# Designing a minibinder for a YopX domain protein

The target is a YopX protein domain-containing protein from Bacteroidota, and the sequence used may be one domain of it.

Target sequence: MEIFTPRKLKFKAWNQEEKLLMRLNSIDCNRGELFKKNHILLQFTGMLDKQEEEIYEMDILLKGNVKYLVRWDEVNTGWCYSLASVPENYKPLLAKEAAEFIRLKSYFED

The binding site spans strands and loops, with hydrophobic side chains bordered by charged and polar ones. The binder has 76 residues and meets the site with its second and third helices.

Starting design: SAAAAEEYLRQRARFLAAMRRYGRSLPPAYAEVARFLQRQRAALDRRIARGLASDDEKEDLGRRFRRHVDDVEREQ

Predicted starting complex, target first:
């Protein structure tokens, strides 16, 4: 039994100029706020899909023929998923549920 | 590196063979992933031909090929 440990912090980044999703080797920090110029940072959710692929913020998940967008719920402070067209109808994304989806791509990718 | 390239090509060959063998029989989610991975393969192959592909790109896509093929074969 482990004592409590902090969660893993890792990111992907969407390069807005090159239109490329990439793993970061470096990240900038100003007063504790993480950033990378001309990039959108996408946080690892800590969850894996059915194929054990890591799920990141704004990933598109598949279940059947339906696509779901992963977002942060600012109200309830947690990861959630919804149809992109109906973002107000969202559900909490839990690790058990995440394992029932298949990760397709990031929202930003073609 | 040569090792990253060899591994990528091996996993790419497995993926392409799986697409030929299992193509239209895949459940919808796996079919969607396969179509996306095929677009990613085409894009990466163009970058490789121009000498612009990193080892990370090859390793990442190769890993996705491997996991996809393993899952598709398990489902069969």
């Amino acid at each position: 039994m482990e004592i409590f440990t902090p969660r893993k912090l890792k990111f992907k980044a969407w390069n807005q100029e090159e239109k490329l999703l990439m793993r970061l080797n470096s990240i900038d920090c100003n007063r504790g706020e993480l950033f990378k110029k001309n990039h959108i940072l996408l946080q690892f959710t800590g969850m894996l899909d059915k194929q054990e692929e890591e799920i990141y913020e704004m990933d598109i998940l598949l279940k059947g023929n339906v696509k779901y967008l992963v977002r942060w719920d600012e109200v309830n402070t947690g990861w959630c998923y919804s149809l992109a067209s109906v973002p107000e109808n969202y559900k909490p994304l839990l690790a058990k549920e995440a394992a029932e989806f298949i990760r397709l791509k990031s929202y930003f990718e073609d | 590196s040569a090792a990253a390239a060899e591994e990528y090509l091996r996993q790419r060959a497995r993926f392409l063979a799986a697409m030929r063998r299992y193509g239209r029989s895949l459940p919808p989610a796996y079919a969607e992933v396969a179509r996306f991975l095929q677009r990613q393969r085409a894009a990466l192959d163009r970058r490789i031909a121009r000498g612009l592909a990193s080892d990370d790109e090859k390793e990442d896509l190769g890993r996705r090929f491997r996991r996809h093929v393993d899952d598709v074969e398990r489902e069969q």

All structures and outcomes here are computed predictions, not measurements. Each mutant is made from, and compared with, the working design, meaning the best one so far. Substitutions always refer to the binder.

## Polar contacts of helices 2 and 3

If we swap in D71E, does the binder hold onto the target any differently?

Prediction: Yes, it is expected to lose hold. On helix 3, D71 lies against target Q51 and hydrogen-bonds to it. Glutamate keeps the charge, so its extra length may be the problem, though the mutant cannot be placed reliably on the target.

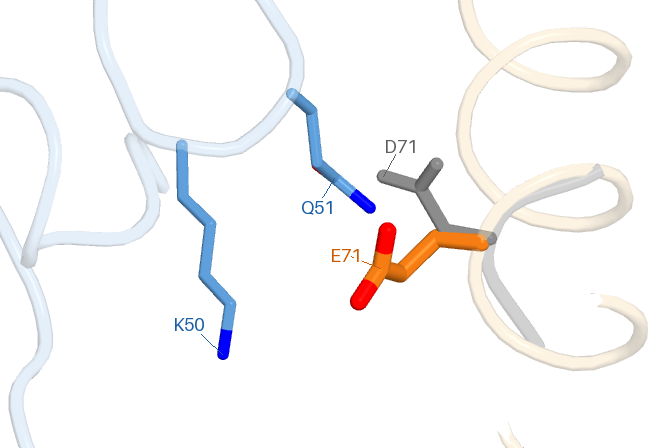
D71E beside target K50 and Q51, overlaid on the earlier pose, with the old side chain gray, the new one orange and target residues blue. Throughout, dashed lines are the polar contacts of just the one model drawn; some don't hold up in repeat predictions, and the text doesn't count them.

Does E32F make this a weaker binder?

Prediction: Yes, a far weaker one as modelled, with no dependable bound arrangement. E32 on helix 2 rests against target L62, K67 and L104 and forms a salt bridge with K67. Phenylalanine could suit the leucines but cannot pair with the lysine's charge.

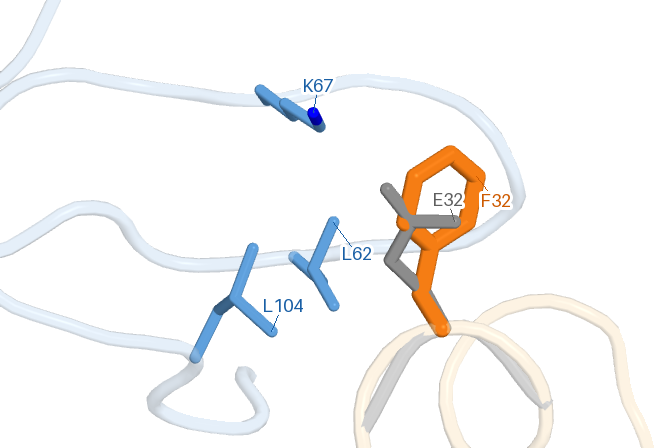
E32F overlaid on the earlier pose, with target L62, K67 and L104.

Would D56K be a step backward?

Prediction: Yes, computed binding worsens sharply, and the binder's placement becomes uncertain. D56 on helix 3 forms a salt bridge with target R23, so lysine probably turns attraction into repulsion.

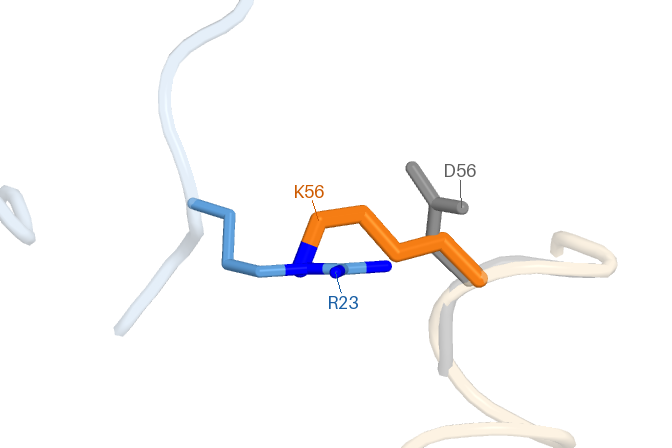
D56K overlaid on the earlier pose, with target R23.

Is binding diminished in the R64L mutant?

Prediction: Yes, predicted binding is greatly diminished, and no clear pose emerges. Despite the like charge of target R103 nearby, R64 on helix 3 hydrogen-bonds to the backbone of target L104. A leucine side chain cannot supply that bond.

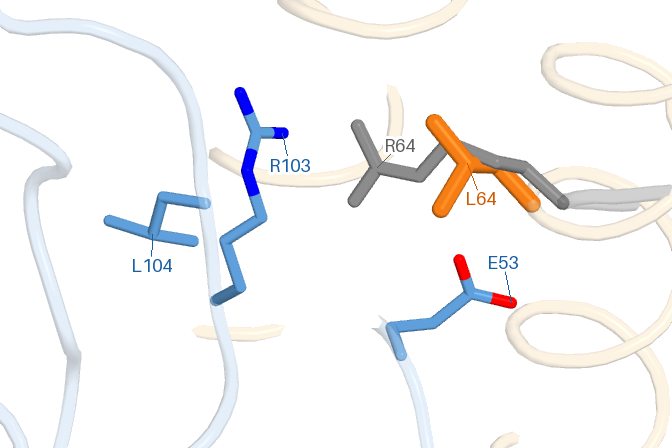
R64L with target E53, R103 and L104.

## Around target L62 and L104

With A29N, Q40E and R63Y together, does the binder hold on any differently?

Prediction: Yes, its modelled hold is much poorer, and its new contacts are uncertain. In the working design, A29 sits against target L62, Q40 grazes target E109, and R63 pairs with target E53. Polarity beside a leucine, repulsion between acids or the lost salt bridge could each contribute.

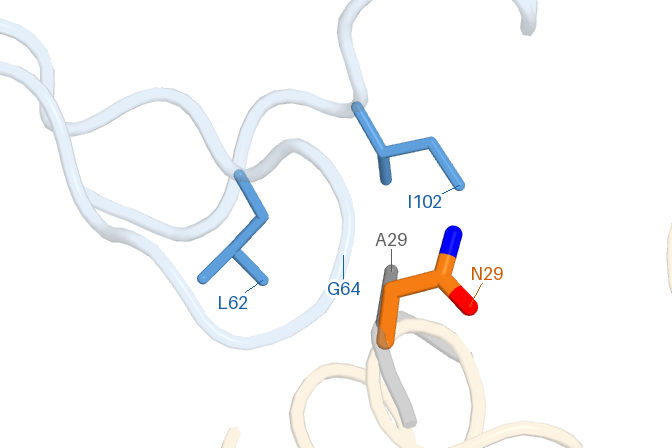
A29N overlaid on the earlier pose, with target L62, G64 and I102.

Might E32Y make the binder weaker?

Prediction: Yes, it is predicted to be weaker, though the drop is smaller than with phenylalanine. Neither ring yields a trustworthy pose, and neither can replace the salt bridge to target K67.

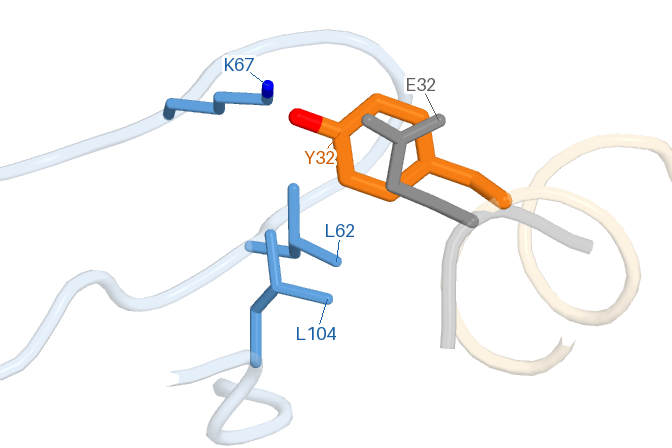
E32Y overlaid on the earlier pose, with target L62, K67 and L104.

Would R64I set the binder back?

Prediction: Yes, expected binding worsens greatly, leaving the complex ill defined. Like leucine, isoleucine has no side-chain donor for the backbone of target L104, which suggests that hydrophobic bulk is a poor replacement here.

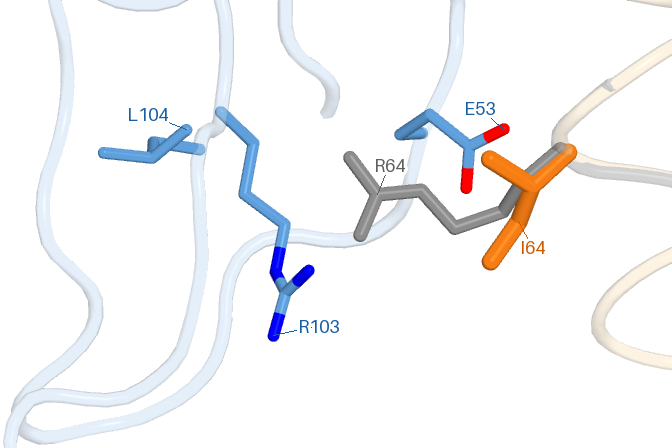
R64I overlaid on the earlier pose, with target E53, R103 and L104.

Is binding diminished with R64K?

Prediction: Yes, computed binding is diminished, though less than with leucine or isoleucine, and the pose is again uncertain. Keeping a positive charge seems to help, but arginine's reach and multiple hydrogen-bond donors may fit the target backbone better.

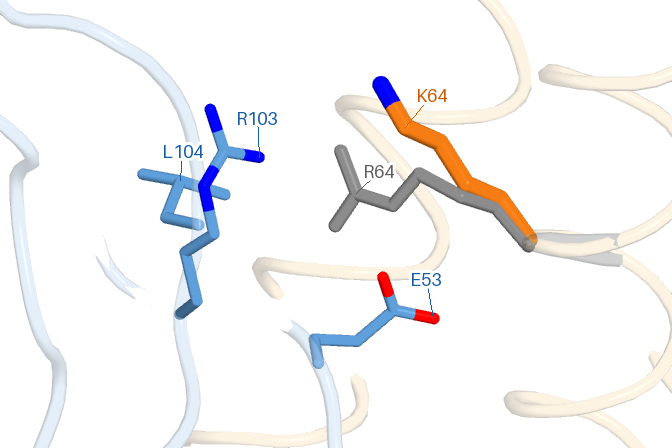
R64K overlaid on the earlier pose, with target E53, R103 and L104.

If we swap in A29M, does the binder's hold change?

Prediction: Yes, it is predicted to hold on far better. Alanine on helix 2 meets only target L62, whereas the long, flexible methionine also reaches K63 and I102, plausibly burying more nonpolar surface. Elsewhere, binder Y30 gains a hydrogen bond to target K50, binder E59 a salt bridge to target R23, and binder R64 contact with target E53. This mutant becomes the working design.

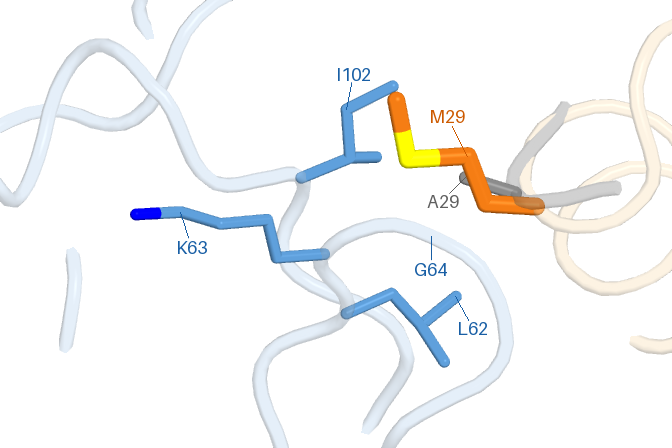
A29M with target L62, K63, G64 and I102.

## Helix 3 and the charged surface

Do Q40Y, R63Y and E75W make a weaker binder?

Prediction: Yes, far weaker as modelled. The salt bridges from R63 to target E53 and from E75 to target K50 disappear. Y63 only brushes target E52 and E53, while Y40 and W75 find no lasting partner. Binder D56 also trades target R23 for M22, and binder P28 leaves target N65. Lost charge pairing is a likely cause, but no single substitution can be blamed.

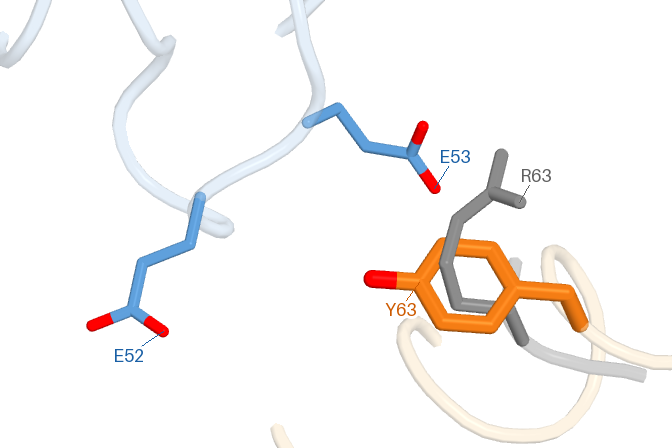
R63Y with target E52 and E53.

Would D60Y be a step backward?

Prediction: Yes, predicted binding falls steeply. D60 lies against target R23 and forms a salt bridge with it. Tyrosine instead hydrogen-bonds to target R103, and binder E59 loses its own bridge to R23. The new bond apparently cannot make up for disrupting this acidic cluster.

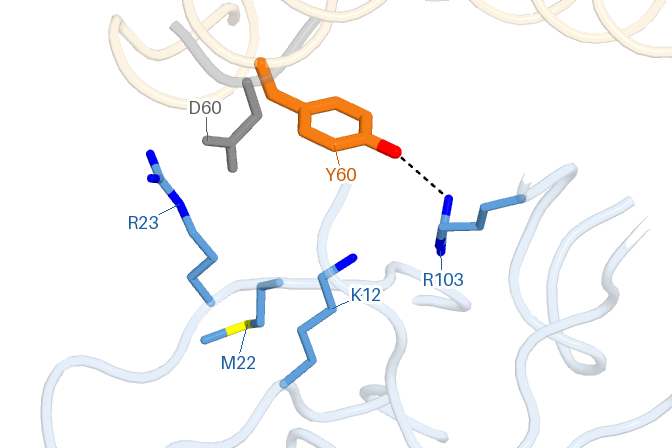
D60Y with target K12, M22, R23 and R103.

Is binding diminished by R12A, F36R and D60E together?

Prediction: Yes, modelled binding is much diminished, with no reliable pose. R12 on helix 1 has no regular target contact, but F36 on helix 2 covers target L104, K105 and E109. Arginine there removes a ring and brings positive charge near K105, while D60E lengthens a partner of target R23. Their effects cannot be separated.

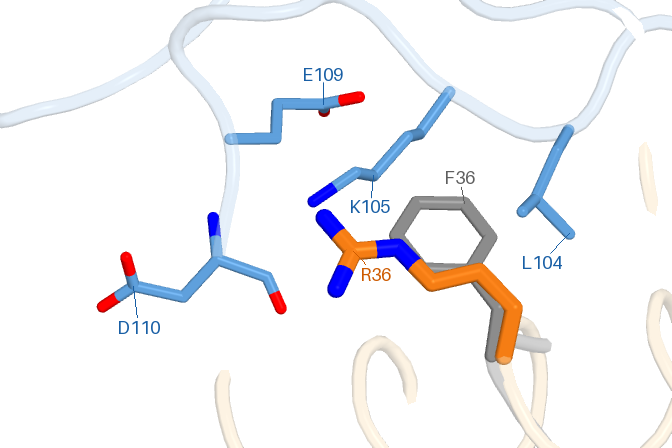
F36R with target L104, K105, E109 and D110.

## The hydrophobic patch and its rim

If we swap in M29Q, E32F and V33L, does the binder hold on differently?

Prediction: Yes, it is expected to lose much of its hold. Q29 keeps contact with target L62 and I102 and hydrogen-bonds to the L62 backbone, and L33 settles against target L104, which valine only skimmed. F32 touches target K67 but loses the salt bridge. E32F is a plausible culprit, since it does badly alone in the starting design.

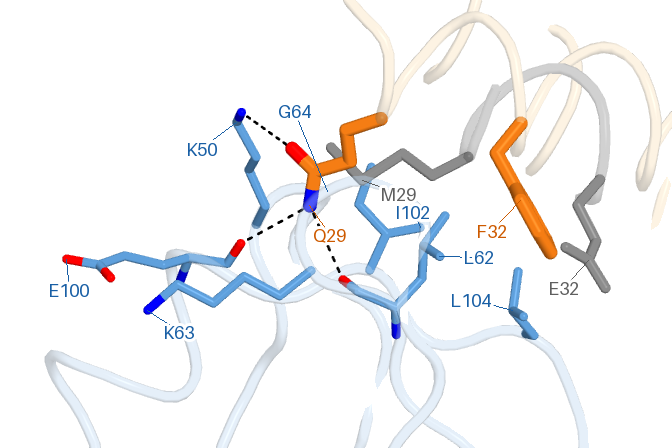
M29Q and E32F with target residues including L62, G64, I102 and L104.

Might E32Q, R63L and D71L weaken the binder?

Prediction: Yes, computed binding is weaker. Q32 still meets target L62 and L71 meets target Q51, while L63 scarcely reaches target E53. Salt bridges to target K67, E53 and K50 are gone, as is position 71's hydrogen bond, suggesting that packing alone does not compensate.

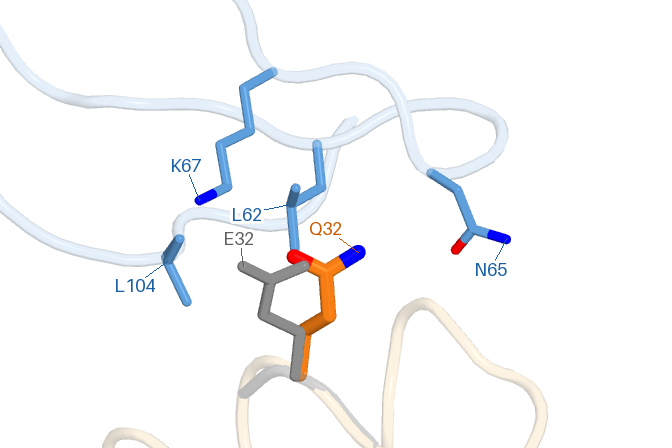
E32Q with target L62, N65, K67 and L104.

Would E32L, R39A and R63K be a step backward?

Prediction: Yes, predicted binding worsens greatly, and the new contacts cannot be trusted. R39A removes a like charge near target K105, and K63 could still pair with target E53, but L32 cannot bridge to target K67. That fits the other position 32 mutants without isolating the cause.

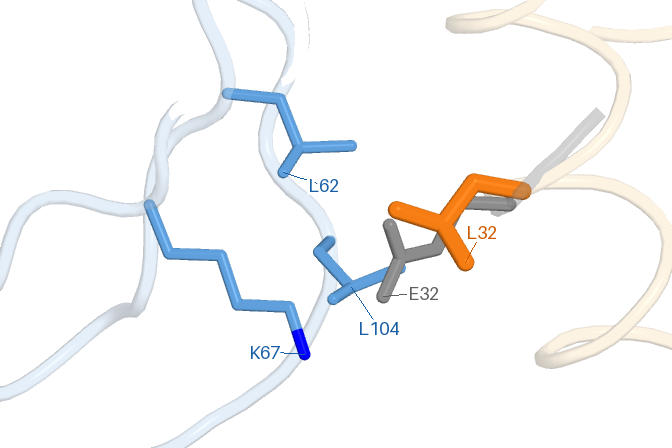
E32L with target L62, K67 and L104.

## The loop around target Q51

Is binding diminished with M29A, H68L and D71S?

Prediction: No, predicted binding is enhanced. A29 touches target L62 and I102 but not K63. L68 gives up histidine's hydrogen bond to target Q51, while the small, polar S71 keeps aspartate's bond to Q51 and loses its salt bridge to target K50. Binder V33 gains packing against target L104. These changes are mostly losses and do not readily explain the improvement. All three substitutions pass into the working design.

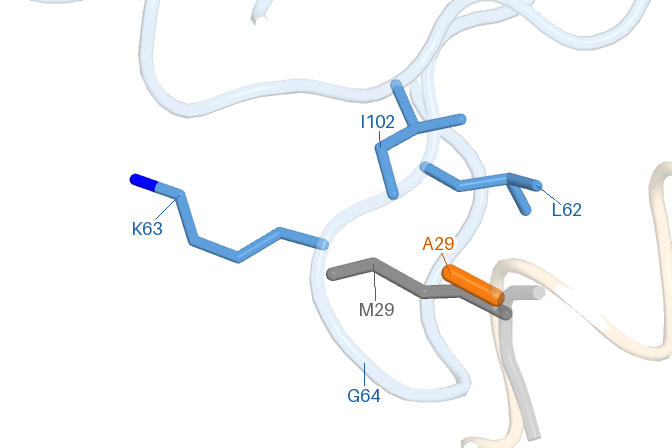
M29A with target L62, K63, G64 and I102.

If we swap in R67K, does the binder hold on any differently?

Prediction: Not really; modelled binding is about the same. Like arginine, K67 hydrogen-bonds to the backbone of target E52 and pairs with target E53, which may be enough. It adds a backbone hydrogen bond with target Q51, but arginine's packing along the loop is lost, as is binder D60's bridge to target R23. The working design keeps R67.

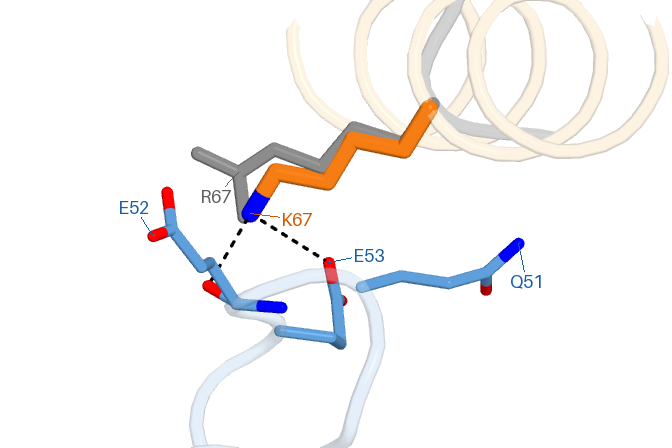
R67K with target Q51, E52 and E53.

## The whole interface

The best design overall is the M29A, H68L and D71S mutant: SAAAAEEYLRQRARFLAAMRRYGRSLPPAYAEVARFLQRQRAALDRRIARGLASDDEKEDLGRRFRRLVDSVEREQ

Because position 29 returns to alanine, it differs from the start only by H68L and D71S. Together these give far better predicted binding and a confidently modelled interface, though neither is tested alone.

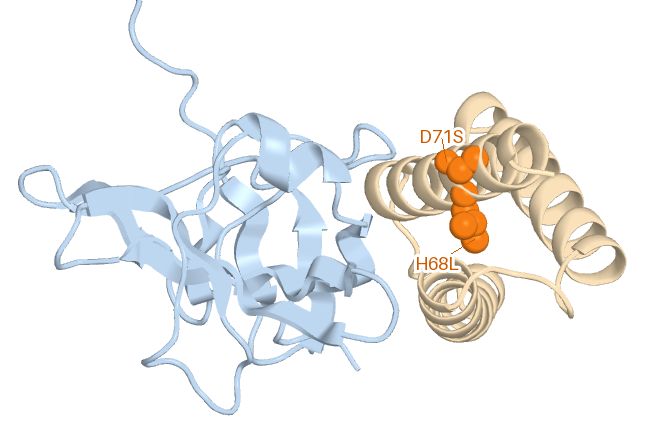
The final complex, with the target pale blue, the binder pale orange and side chains that differ from the start as orange spheres.

On helix 2, the predictions favor a largely nonpolar face over target L62, I102 and L104, formed by alanine or methionine at binder position 29 with Y30, V33 and F36. At its edge, they favor glutamate at 32 to pair with target K67.

On helix 3, they favor acids at 56, 59 and 60 around target R23, arginine at 63 and arginine or lysine at 67 facing target E53, and arginine at 64 to reach the target backbone. Near target Q51, they favor leucine at 68 combined with serine at 71. They argue against aromatic rings at 32 or 60, charge reversal at 56, branched hydrophobic residues or lysine at 64, and glutamate at 71.